# Exploring a nanobody's interface with a gamma-glutamylcyclotransferase family protein

Target sequence: MSELDCVFVYGTLMSGFDHPMSRRLAAGADLVGPASCRGRLYRVAHYPGLLHSDDAADVVHGELYRLRNVAELMAALDDYESIGPGFEPPTLYLREVVPVTLADGRVQQAWTYIYNRPVDEAKRIVSGKFLEK

Starting nanobody (VHH): QVQLVESGGGSVQAGGSLRLSCAASGSDFSTLDMGWYRQAPGKQRELVAAIDHYGGTFYADFVKGRFTISRDNAKNTVYLQMNSLKPEDTAVYYCKADNINKRNYLDEYDYWGQGTQVTVSS

This is the structural model for those sequences.
Amino acid sequence: MSELDCVFVYGTLMSGFDHPMSRRLAAGADLVGPASCRGRLYRVAHYPGLLHSDDAADVVHGELYRLRNVAELMAALDDYESIGPGFEPPTLYLREVVPVTLADGRVQQAWTYIYNRPVDEAKRIVSGKFLEK
Amino acid sequence: QVQLVESGGGSVQAGGSLRLSCAASGSDFSTLDMGWYRQAPGKQRELVAAIDHYGGTFYADFVKGRFTISRDNAKNTVYLQMNSLKPEDTAVYYCKADNINKRNYLDEYDYWGQGTQVTVSS
Repeated sequence: MSELDCVFVYGTLMSGFDHPMSRRLAAGADLVGPASCRGRLYRVAHYPGLLHSDDAADVVHGELYRLRNVAELMAALDDYESIGPGFEPPTLYLREVVPVTLADGRVQQAWTYIYNRPVDEAKRIVSGKFLEK
Repeated sequence: QVQLVESGGGSVQAGGSLRLSCAASGSDFSTLDMGWYRQAPGKQRELVAAIDHYGGTFYADFVKGRFTISRDNAKNTVYLQMNSLKPEDTAVYYCKADNINKRNYLDEYDYWGQGTQVTVSS
């Protein structure tokens, strides 16, 4: 069975964001395209957090990447999201598998980073789009 | 334990420039995420700019390209270059550090400087 090689990003790792780690992701992966998942998006600091939601109206927009070297790049992304060696539980994020919907309506299972700390409801990004003006 | 010392504040006329500095000690600076926040009288403290230990930079919308955050790991210092200053930029500016090497439930633990006053007169 092949290892899951897709990651859904919704914040500072997106292709439109000028950051060393978004460039590393773009260099090591193929951008499949825009995607969305069920959830709620919050501004935490200069970065966002994604929370699960059972409400069908709650949608978060981002991008789906297919990683070329899954083990190497997932380890780098985990470290960037404060997971793994050097980070004690409870970690800032958890890496979880979620269904994401592509622009053509196909559903793909993908890794994503679920925020693992309390949020301020006043900081909810209701549009579900971190980079929206 | 991280110690932060801000400097570079002062009074300037509208349209002018200031450069704030924040010297950090007490931890490996290269692992710190750094930020500048400001607080005007009667307002809540708000993010101005941040720079993470990966070198990624982040700016509040009101900055609109007028400010630049940078870091010099050799000097354990983060800077905020403020250009085209406006009277509404008048505030106390605070340096903040977050030590990512200790991130867990205890990582709610933020380090703050004492602040430096910036006053912009018309």

The target is a gamma-glutamylcyclotransferase family protein from Nitrobacteraceae, and the site is mostly loops. Both chains are numbered sequentially, without an antibody scheme. All structures and effects on binding described here are computed, not measured.

In the starting nanobody, framework L47 and CDR2 A50 rest on target H46. Elsewhere in CDR2, D52 hydrogen-bonds to target H19, F58 covers target T12, F17, H19 and H46, and Y54 meets target H19 and the helical residues M21, D79 and Y80. CDR3 reaches target S82, E88 and P90.

## R103E

The CDR3 replacement R103E ranks worse than the start. Arginine hydrogen-bonds to target S82, whereas the mutant has no reliable placement. A negative charge may be unwelcome near target E88.

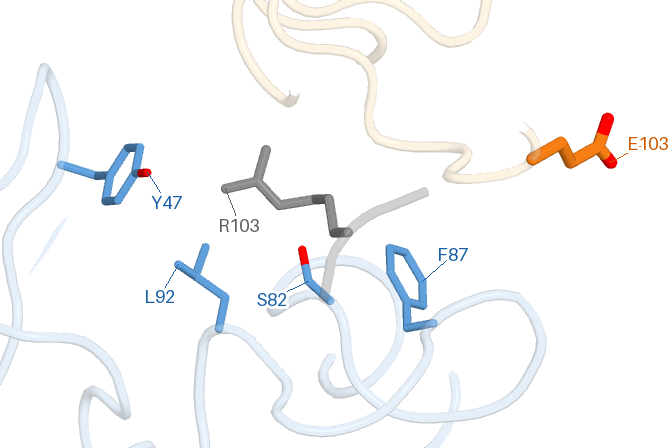
R103E on the earlier pose, with the old side chain gray, the new one orange, and target Y47, S82, F87 and L92 blue. Only one of the repeated predictions is pictured each time, with dashes for its possible hydrogen bonds; a bond that most other predictions lack is treated as absent in the text.

## A50H

Predicted affinity is lower with A50H in CDR2. Alanine sits against target H46, and with histidine the pose becomes uncertain, perhaps because there is no room for a ring.

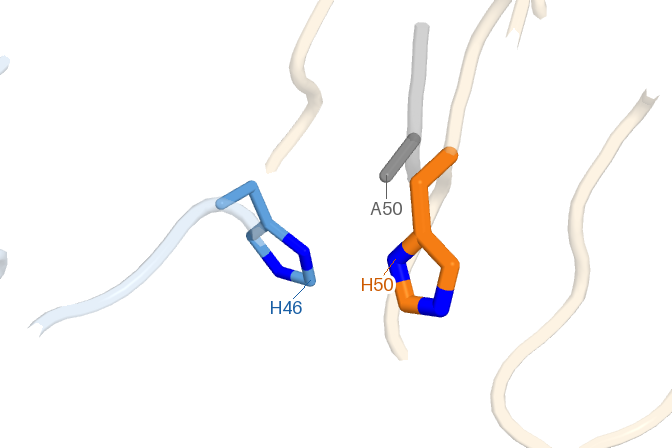
A50H beside target H46.

## F58I

F58I is predicted to be severely damaging. Phenylalanine spans target T12, F17, H19 and H46, while the isoleucine mutant finds no convincing pose. A branched aliphatic chain probably fits this largely aromatic patch less well than a flat ring.

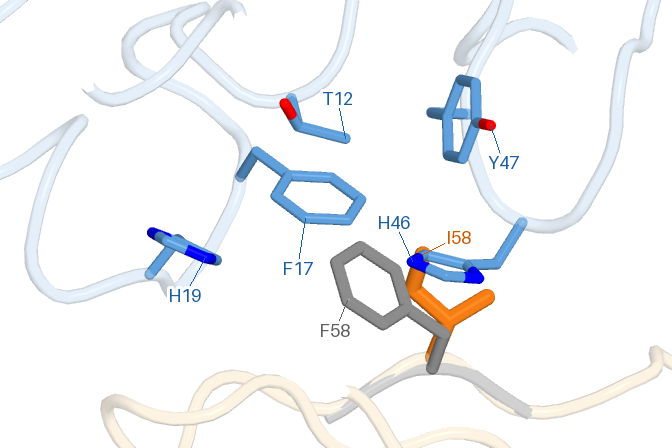
F58I on the earlier pose, among target T12, F17, H19 and H46.

## H53R

The CDR2 mutant H53R ranks better and becomes the best design so far. Histidine has no lasting contact, but arginine hydrogen-bonds to the backbone of target D79, plausibly through its longer reach. The gain comes even though nanobody D52 and Y54 stop packing against target H19 and nanobody R103 approaches the similarly charged target R117.

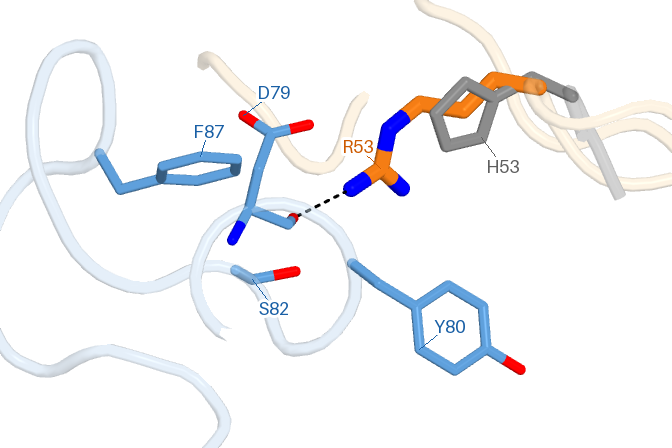
H53R near target D79, Y80, S82 and F87.

## F58Y and R103W

Together, F58Y and R103W rank worse than the H53R design. Tyrosine keeps target H46 but loses F17 and H19. Tryptophan removes the positive charge near target R117 and trades target L92 for E88. The poorer aromatic packing is a reasonable suspect, though either replacement could be responsible.

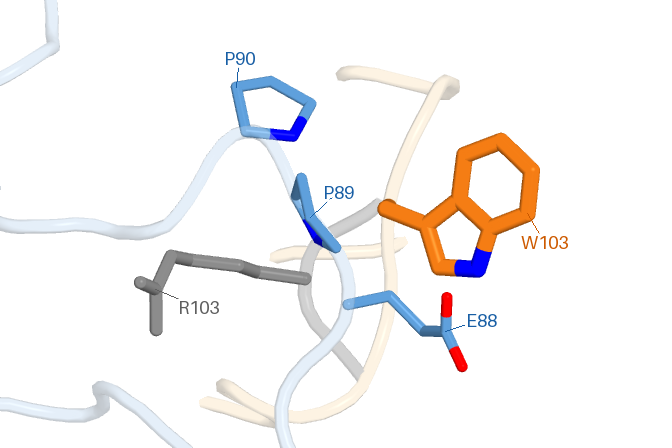
R103W near target E88, P89 and P90, with the old binder laid onto the new pose.

## Y54R and N104F

Combining Y54R in CDR2 with N104F in CDR3 makes predicted affinity far lower. Y54 lies against target M21 and Y80 and hydrogen-bonds to D79 and the Y80 backbone, while N104 hydrogen-bonds to target E88. Without these side chains, the complex cannot be modelled with confidence, and their separate contributions are unknown.

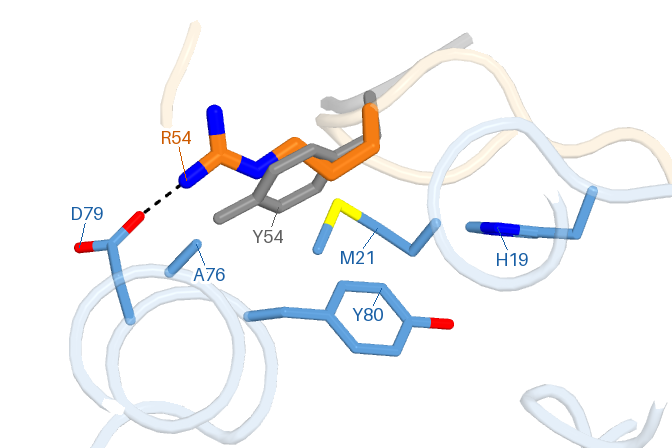
Y54R among target H19, M21, D79 and Y80.

## Y54D

Y54D alone ranks far worse, leaving no dependable pose. Aspartate lacks the ring that meets target M21 and Y80, and would put an acid near target D79. Since mutants of either charge fare badly, losing tyrosine's packing is a likely common cause.

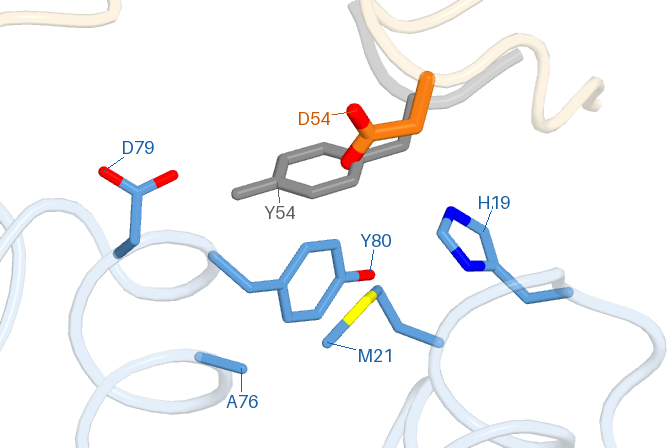
Y54D on the earlier pose, with target H19, M21, D79 and Y80.

## F58L

Predicted affinity falls sharply with F58L. Phenylalanine here contacts target F17, H19 and H46, while the leucine mutant has no clear placement. Hydrophobicity alone appears insufficient.

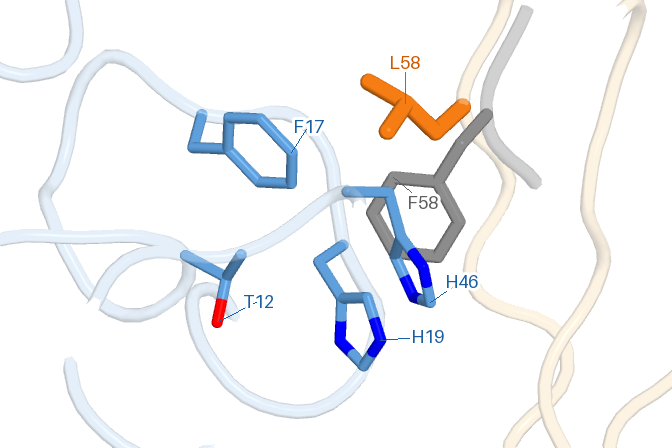
F58L with target T12, F17, H19 and H46.

## I100K and R103G

The CDR3 pair I100K and R103G is predicted to be advantageous and joins H53R in the best design so far. Position 100 moves from target F87 to L92. Glycine gives up arginine's contact with target L92 and forms a main-chain hydrogen bond with the backbone of target E88. Relieving repulsion from target R117 may also help, but neither replacement can be credited alone.

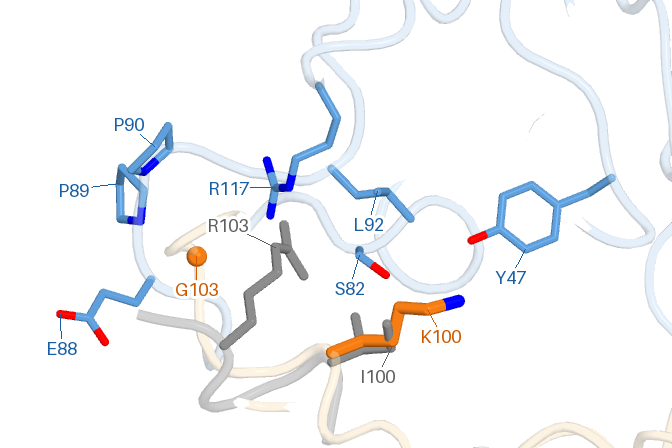
I100K and R103G near target Y47, E88, L92 and R117, with the old binder laid onto the new pose.

## D98E and N101A

With D98E and N101A in CDR3, predicted affinity is higher, and both are carried forward. Aspartate has no stable partner, whereas glutamate, one methylene longer, touches and hydrogen-bonds to target Y47. Nanobody K100 now meets that ring too. Alanine loses contact with target F87 but keeps the backbone bond to E88. Engaging Y47 is a plausible source of the pair's gain.

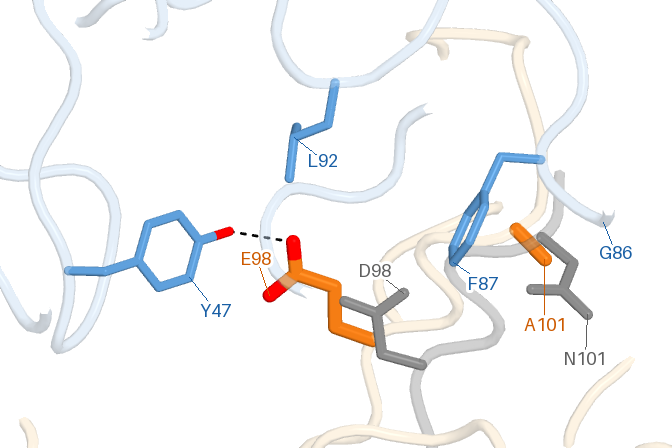
D98E and N101A with target Y47, G86, F87 and L92.

## Y105P

Y105P in CDR3 ranks better, giving a new best design so far. Neither residue holds a steady contact at this stage, so the effect is presumably indirect, perhaps through proline restricting the loop. The pose shifts: nanobody K102 gains a salt bridge to target D79, and nanobody D52 and Y54 regain their packing against target H19. In exchange, nanobody R53 leaves target F87, and Y54 loses its hydrogen bonds to target D79 and Y80.

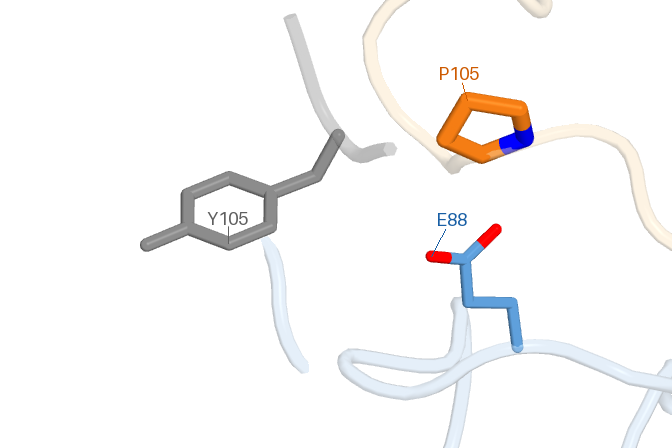
Y105P near target E88, with the old binder laid onto the new pose.

## F58L in the Y105P background

Added to the best design so far, F58L again ranks far worse. Leucine keeps target F17 and H46 but misses T12 and H19, suggesting that the ring's breadth matters. As the pose shifts, nanobody Y54 recovers its hydrogen bonds, while nanobody K102 loses its bridge to target D79.

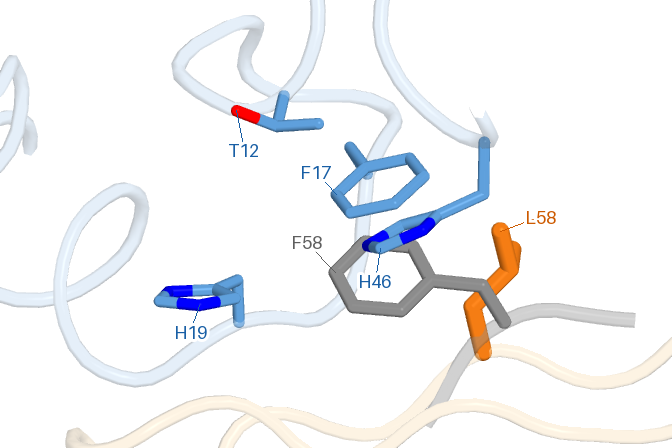
F58L among target T12, F17, H19 and H46.

## K102Y and L106D

The CDR3 replacements K102Y and L106D are jointly predicted to be damaging. Lysine pairs with target D79 and lies along G86 and F87, whereas tyrosine, in a shifted pose, only grazes target E88 and R117. Leucine nestles among target P90, T91, L92 and R117, where aspartate makes no lasting contact. Either loss could explain the result.

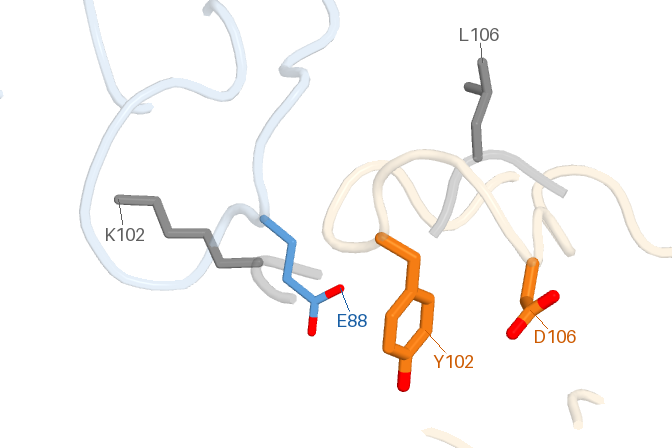
K102Y and L106D with target E88, the old binder laid onto the new pose.

## K102L

On its own, K102L lowers predicted affinity. The salt bridge to target D79 gives way to a backbone hydrogen bond with target R117. The pose moves, separating nanobody G103 from target G86 and nanobody L106 from target P90, so lysine may help position the surrounding loop.

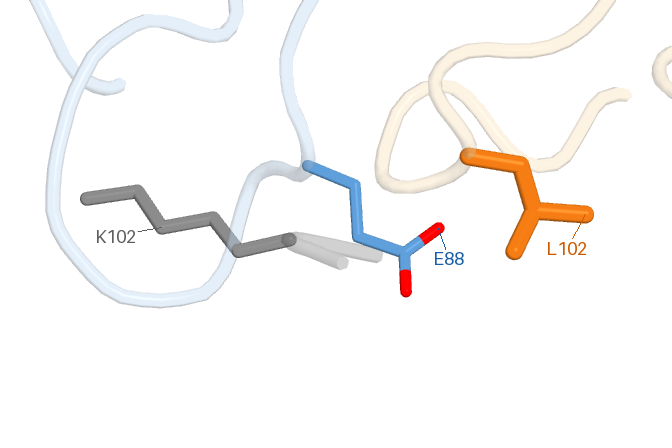
K102L near target E88, with the old binder laid onto the new pose.

## D33Y

In CDR1, D33Y is predicted to be highly damaging. Aspartate has no persistent target contact, yet the mutant cannot be placed reliably. The contacts do not explain this, though a bulky ring might crowd neighbouring residues.

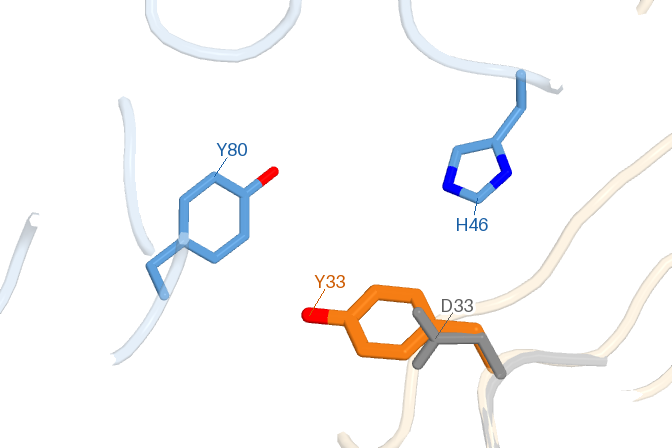
D33Y on the earlier pose, near target H46 and Y80.

## K102Q

The K102Q mutant ranks worse. Glutamine is polar but neutral, so it cannot form the salt bridge to target D79 and merely brushes target E88 and R117. The pose shifts, with the same losses at nanobody G103 and L106 as in K102L, which supports a role for lysine's charge.

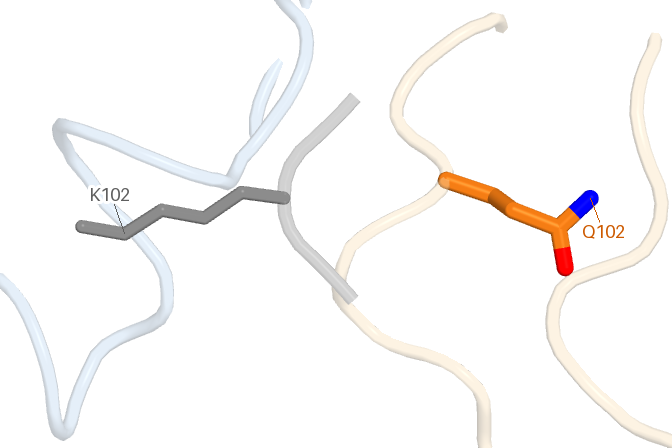
K102Q with the old binder laid onto the new pose and no target residue close enough to draw.

## G56D and L106Y

Predicted affinity is much lower with G56D in CDR2 and L106Y in CDR3. Aspartate presses against target H19 and P20, which glycine only skims, while tyrosine keeps target P90 and R117 but loses T91, L92 and the hydrogen bond to R117. Nanobody D52, Y54 and F58 lose packing against target H19, M21 and T12, respectively. A new backbone hydrogen bond from nanobody R45 to target K123 evidently does not compensate. Added bulk at either position may disturb the fit.

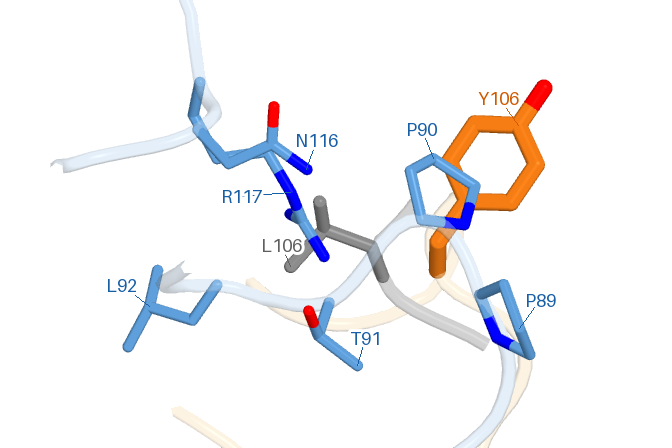
L106Y among target P90, T91, L92 and R117.

## What the predictions favor

The overall best design carries H53R, D98E, I100K, N101A, R103G and Y105P. It ranks far better than the start, and its interface is predicted with confidence.

Final sequence: QVQLVESGGGSVQAGGSLRLSCAASGSDFSTLDMGWYRQAPGKQRELVAAIDRYGGTFYADFVKGRFTISRDNAKNTVYLQMNSLKPEDTAVYYCKAENKAKGNPLDEYDYWGQGTQVTVSS

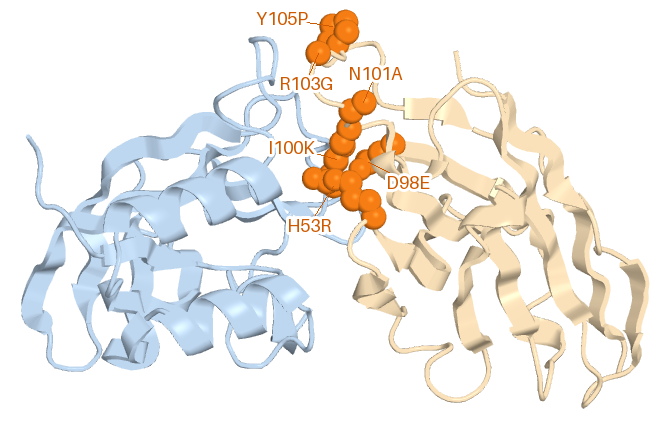
The final complex, with the target pale blue, the nanobody pale orange and side chains that differ from the start as orange spheres.

In CDR2, the predictions favor aromatic anchors: phenylalanine at 58 against target T12, F17, H19 and H46, and tyrosine at 54 against target H19, M21 and Y80. Around them, they favor a small residue at 50 and arginine at 53, with D52 retained to hydrogen-bond to target H19.

In CDR3, they favor lysine at 102 to pair with target D79, and proline at 105, apparently for loop shape. Glutamate at 98 for target Y47, glycine at 103 for the backbone of target G86, and leucine at 106 for the target's P90–L92 patch also suit the model, although these positions were only changed in pairs. Nanobody Y109 against target L92 and a salt bridge from nanobody D110 to target R117 complete the interface, but neither was varied.

The replacements to avoid are aliphatic residues at 58, charges at 54, neutral residues at 102, glutamate at 103, and rings at 33 or 50. Enlarging 56 and 106 together is also strongly disfavored.